Designing a minibinder against a ComF family protein

The target is a ComF family protein, or possibly one domain of it. The site is a mostly helical surface bordered by loops and a short stretch of strand, and the binder is a helical miniprotein of 64 residues.

Target sequence: MPYCSKCGGPIEGKCPRCREKLAFDRARGAFLYEGIVREIISLFKYQGQRKLSDLLAPYLLKPLSELGKPDFIVPLPLHPAKRRKRGFSQTEFLARSLSKLSGLPVRAPLIRVKNTKPQVKLPVEERKNNVRGAFALKEKERIKGKKVILIDDVMTTGHTLSEAARLLKRSGASPVYALVVAIGSMR

Starting binder: MDLRKILYRFVKMFFSGNIEYYYAPPGAREFWRENKDEFEEKFENGSDEELLEFLSDNAKEIMK

All structures and effects on binding here are computed predictions, not measurements. Substitutions are always in the binder, and each trial is made from, and compared with, the best design so far.

1. Q: Would dropping K60->A from the panel mean missing a better binder? A: No, predicted binding is about the same. In the binder's third helix, K60 rests against target P58 and L101, while alanine reaches only P58. The L101 contact therefore seems dispensable. The starting design stays.

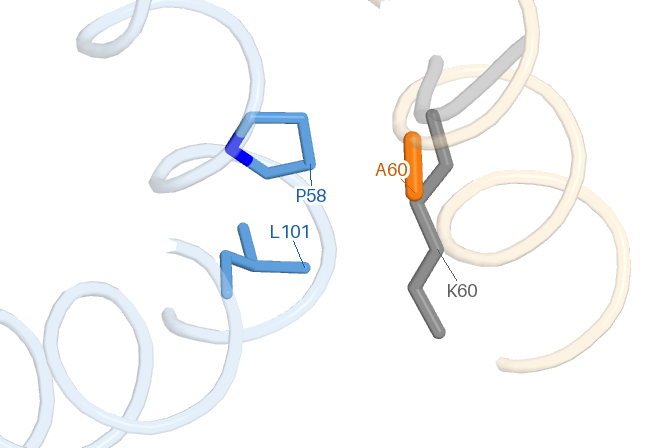
K60->A beside target P58 and L101, with the old side chain gray, the new one orange and target residues blue. Only one of the repeated predictions is pictured each time, with dashes for its possible hydrogen bonds; a bond that most other predictions lack is treated as absent in the text.

2. Q: Is R9->Y + F10->M expected to increase affinity? A: No, a large decrease is expected. In the first helix, R9 touches target I36 and forms a salt bridge with E39, while F10 lies against target F31, I40 and Y59. The variant has no reliably modelled binding position. Losing the charge, the phenyl ring or both could be responsible, and neither substitution is kept.

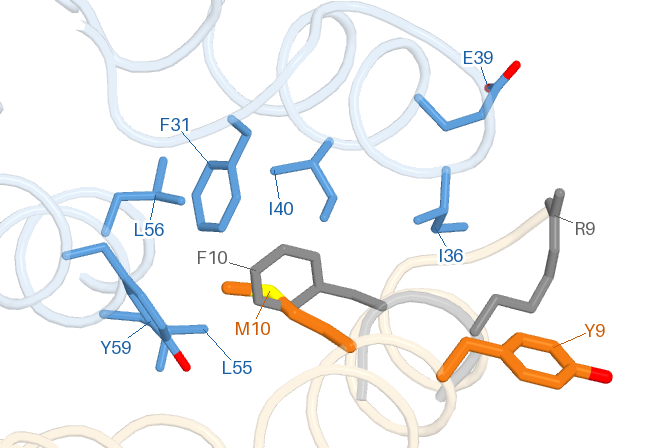
R9->Y + F10->M with target F31, I36, E39, I40 and Y59.

3. Q: Quick check on I6->F: gain, loss or wash? A: A large predicted loss. I6, also in the first helix, fits against target E39, I40 and L43. With phenylalanine, the binder's placement becomes uncertain, perhaps because the ring is too bulky for this spot. I6 stays.

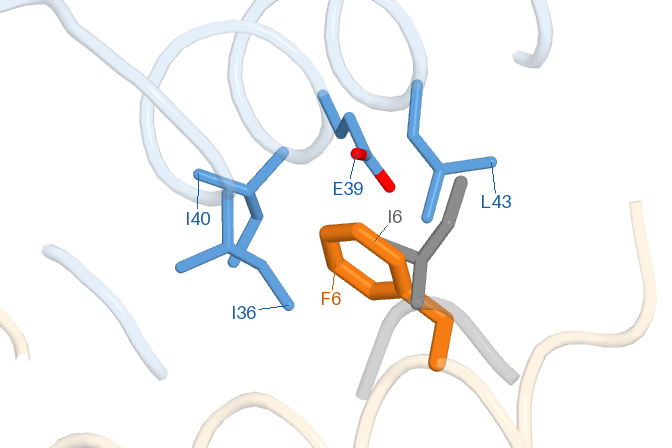
I6->F among target I36, E39, I40 and L43.

4. Q: Verdict on Y23->H? A: Predicted to be neutral. Binder loop residue Y23 touches target R28, G29, K62, P63 and E66, and hydrogen-bonds to E66. Histidine makes no lasting contact. Elsewhere, binder S56 gains a hydrogen bond to the target D54 backbone and binder M13 loses target F31. The contacts do not clearly explain why so much can go at so little cost. Y23 stays.

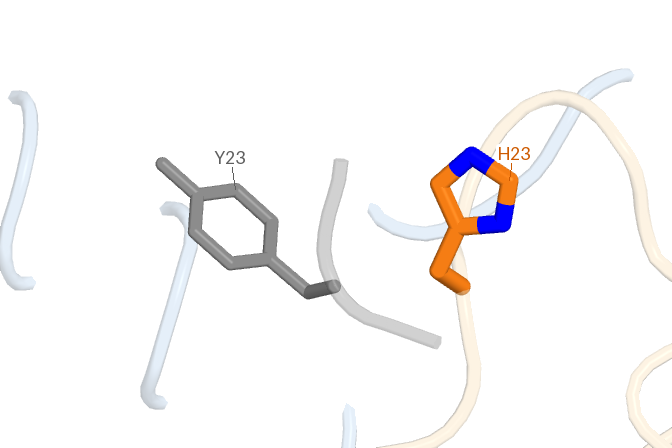
Y23->H, with the old binder laid onto the new pose and no target residue near enough to draw.

5. Q: Would switching to the I6->T variant improve on the best design so far? A: Yes, an improvement is predicted. Threonine keeps the contacts with target E39, I40 and L43. Binder Y21 gains a hydrogen bond to the target Y59 backbone, though binder M13 and Y23 lose some packing. A smaller side chain that still branches at its first carbon may let the helix settle more comfortably. T6 is carried forward.

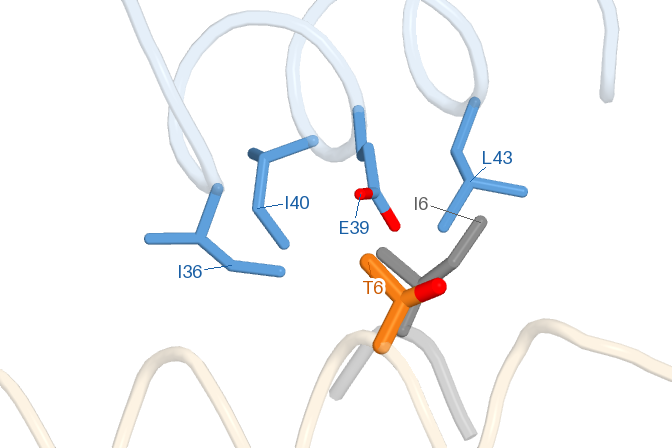
I6->T among target I36, E39, I40 and L43.

6. Q: What happens to binding in the L3->I variant? A: It is predicted to go down. Near the start of the first helix, L3 only grazes target L43 and L52, and isoleucine grazes target L43 and Q49. Farther off, binder E20 loses target L32 and the new Y21 hydrogen bond disappears. The altered branching may nudge the whole binder, since the local contacts explain little. L3 stays.

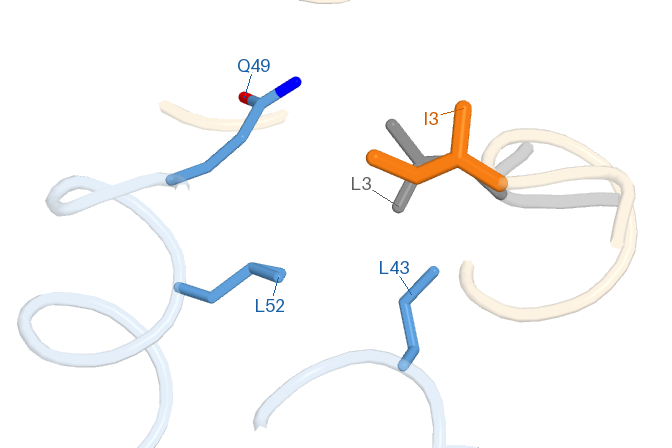
L3->I near target L43, Q49 and L52.

7. Q: Would dropping F10->H mean missing a better binder? A: No, predicted binding declines sharply. F10 nestles among target F31, I36, I40 and Y59, and with histidine no dependable pose emerges. A smaller, polar ring probably suits this oily patch poorly. Both trials that replace F10 fare badly, but this one isolates the position. F10 stays.

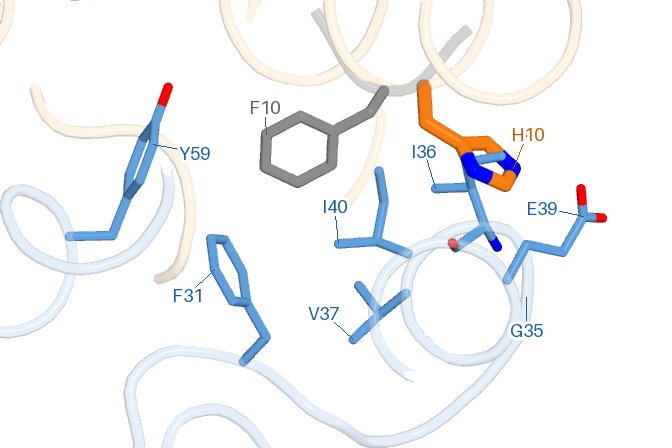
F10->H, with the variant laid onto the earlier design's pose, near target F31, I36, I40 and Y59.

8. Q: Is L3->M expected to increase affinity? A: No, little change is expected. Methionine sits more firmly against target L43 than leucine does, but no longer brushes target L52. Its flexible chain may adapt where isoleucine cannot, without adding anything overall. L3 stays.

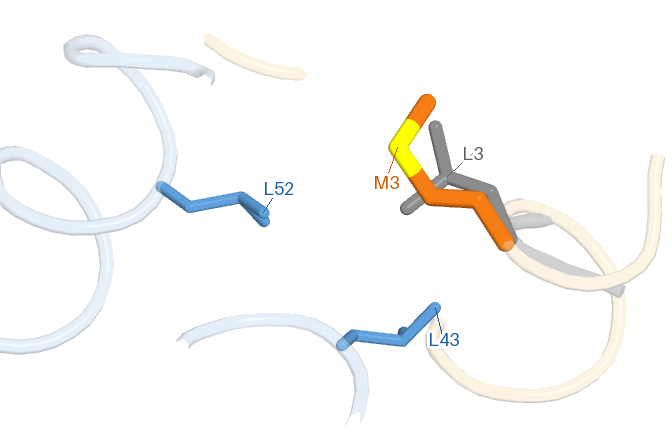
L3->M near target L43 and L52.

9. Q: Quick check on I19->M + M63->W: gain, loss or wash? A: A large predicted loss. Binder loop residue I19 touches target F31, and methionine fails to hold that contact. In the third helix, M63 meets target P58, Y59 and K62, whereas tryptophan misses P58. The binder's Y21 hydrogen bond also goes. Either weaker loop packing or the bulky indole could be the cause, and neither substitution is kept.

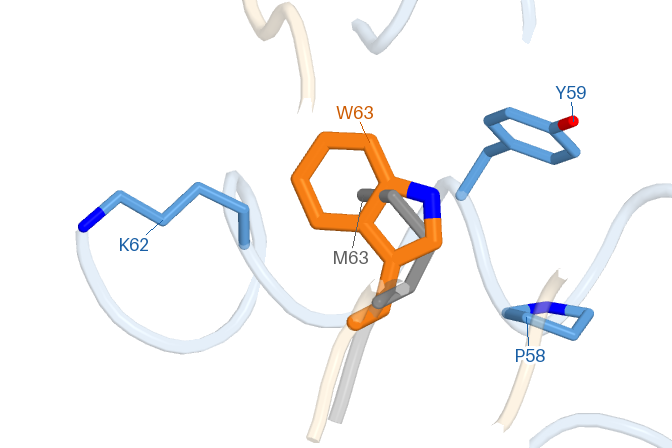
M63->W with target P58, Y59 and K62.

10. Q: Verdict on L52->R? A: Predicted to be strongly detrimental. The binder's L52, in the third helix, lies against target K51 and L52. Arginine loses the leucine contact and brings a positive charge close to K51, so repulsion and poorer hydrophobic packing probably combine. Binder E20, Y21 and S56 lose contacts too. The leucine stays.

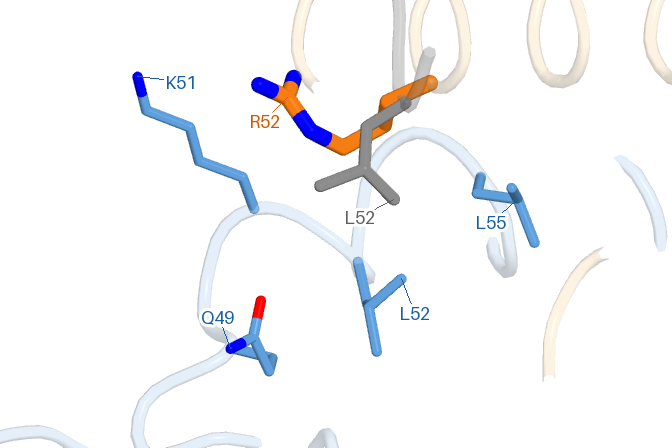
Binder L52->R beside target Q49, K51, L52 and L55.

11. Q: Would switching to E20->S + M63->N improve on the best design so far? A: Yes, the predictions show an improvement. Binder loop residue E20 simply touches target L32. Serine keeps that contact and adds a backbone-to-backbone hydrogen bond with L32 and a hydrogen bond to target E34. Removing a negative charge near E34 may help as well. N63 retains target P58 and Y59 but gives up K62, and the binder's Y21 hydrogen bond is lost. Neither substitution is tested alone, so the credit belongs to the pair, and both are carried forward.

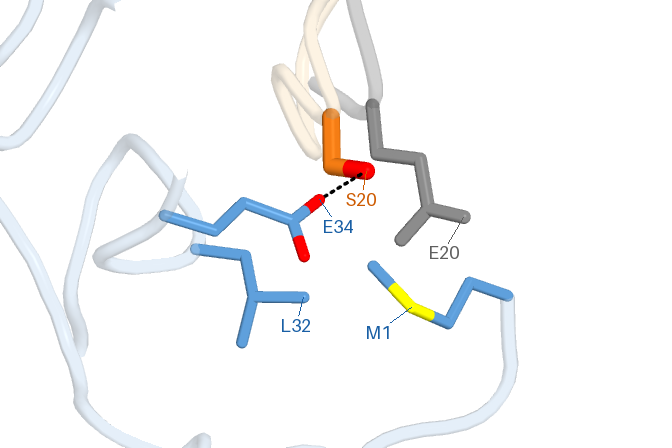
E20->S beside target M1, L32 and E34.

12. Q: What happens to binding in the E49->D variant? A: It is predicted to stay put. This third-helix position touches target K51 with either side chain. Both are acidic, which suits a neighboring lysine, and the shorter reach seems not to matter. E49 stays.

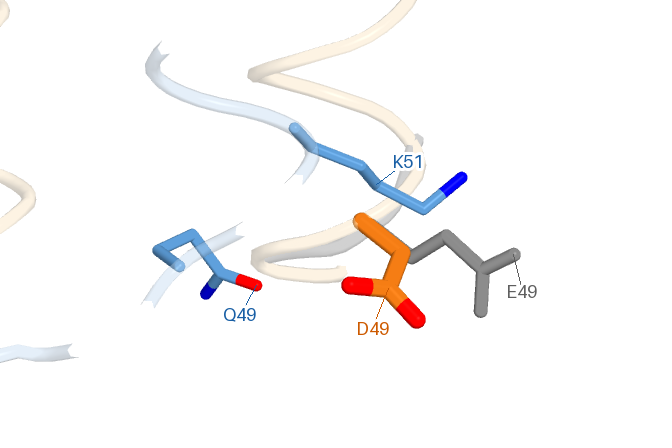
E49->D near target Q49 and K51.

13. Q: Would dropping L55->F mean missing a better binder? A: No, predicted binding falls steeply. The binder's L55, in the third helix, only brushes the target's L55. Phenylalanine makes fuller contact, but binder S56 loses its hydrogen bond to that target residue's backbone. The ring may be propping the helix out of position, so closer contact need not mean a better fit. The leucine stays.

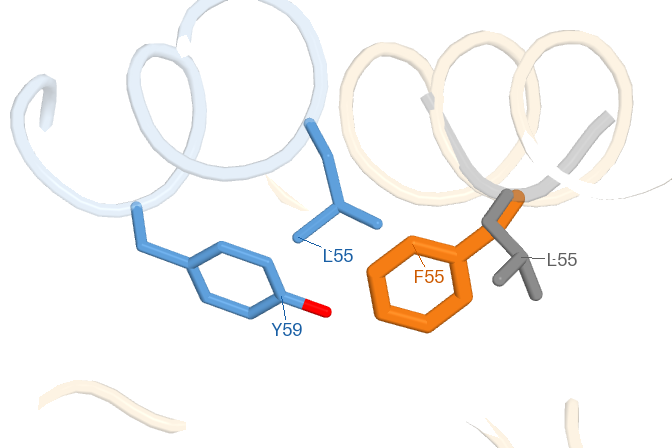
Binder L55->F near target L55 and Y59.

14. Q: Is P25->Q + K60->R expected to increase affinity? A: No, essentially no change is expected. Binder loop residue P25 has no persistent target contact, and glutamine just skims target K62. R60 meets target P58 and L101 as lysine does. Binder I19 gains target V37, and the binder A24 backbone hydrogen-bonds to target K62, yet these additions bring no net benefit. Neither substitution is kept.

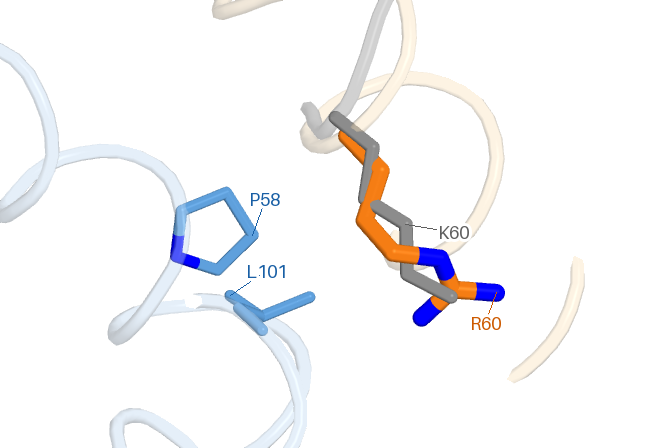
K60->R beside target P58 and L101.

15. Q: Quick check on T6->F: gain, loss or wash? A: A predicted loss. Threonine touches target E39, I40 and L43, while phenylalanine keeps E39 and trades the other two for I36. Binder Y21 also comes away from target A30 and Y59. As in trial 3, the ring appears too large for the space. T6 stays.

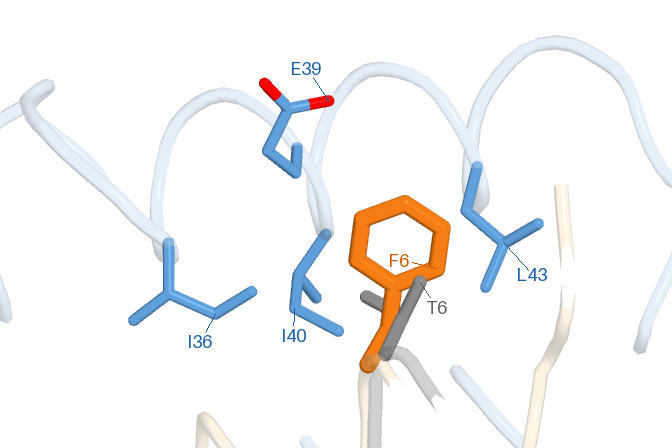
T6->F among target I36, E39, I40 and L43.

16. Q: Verdict on Y22->L + A28->M? A: Predicted to be beneficial. Binder loop residue Y22 lies against target M1, Y3, A30 and F31, with a backbone-to-backbone hydrogen bond to A30. Leucine preserves that bond and exchanges target M1 for L32, perhaps fitting the nonpolar surface more snugly. Position 28, in the second helix, has no regular target contact before or after, though it could affect the binder's fold. The two effects cannot be separated, and both substitutions are carried forward.

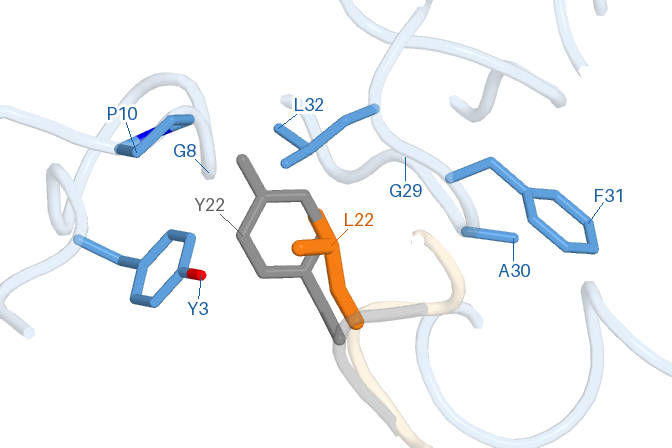
Y22->L with target Y3, A30, F31 and L32.

17. Q: Would switching to T6->V + E53->D improve on the best design so far? A: No, it is predicted to be a lateral move. Valine, similar to threonine in shape, keeps target E39, I40 and L43. In the third helix, D53 keeps the salt bridge that E53 makes with target K51. This suggests that size matters more than the hydroxyl at position 6, although the paired change leaves some doubt. Neither substitution is kept.

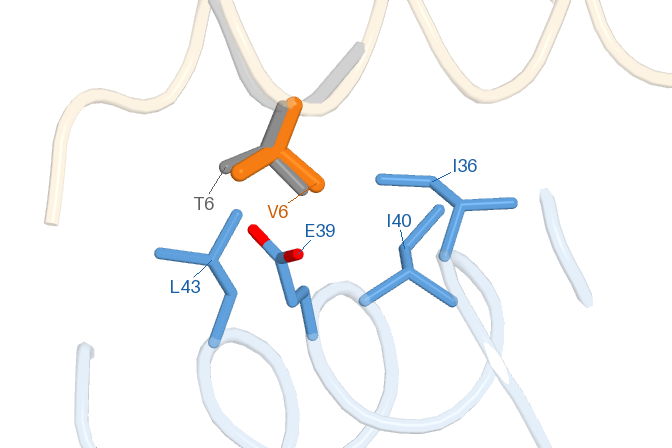
T6->V among target I36, E39, I40 and L43.

The best design overall comes from trial 16 and carries I6->T + E20->S + Y22->L + A28->M + M63->N. Its predicted binding is far better than that of the starting design, and its interface is modelled with confidence.

Final binder: MDLRKTLYRFVKMFFSGNISYLYAPPGMREFWRENKDEFEEKFENGSDEELLEFLSDNAKEINK

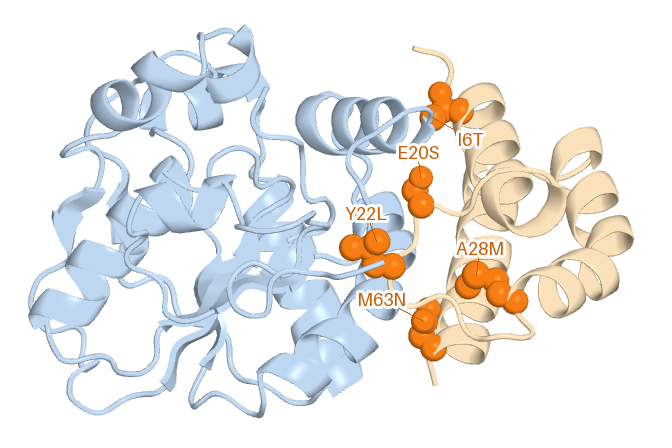
The final complex, with the target pale blue, the binder pale orange and the side chains that differ from the start as orange spheres.

What does this target want? In the first helix, the predictions favor phenylalanine at binder position 10, against target F31 and I40, and a small branched residue such as threonine at 6. Nearby, binder R9 pairs with target E39, and binder M13 and F14 add nonpolar packing, though none of these three is varied alone.

In the loop, the favored design uses S20 and L22 to make backbone hydrogen bonds with target L32 and A30, with serine also reaching target E34. Each arrives with a partner substitution, so its own share is uncertain. In the third helix, the predictions favor leucines at binder positions 52 and 55, and acidic residues at 49 and 53 sit well beside target K51. Binder positions 23 and 60 appear more forgiving.

The predictions argue against phenylalanine at binder position 6 or 55, histidine at 10, isoleucine at 3, a positive charge at 52, and the combinations R9->Y + F10->M and I19->M + M63->W.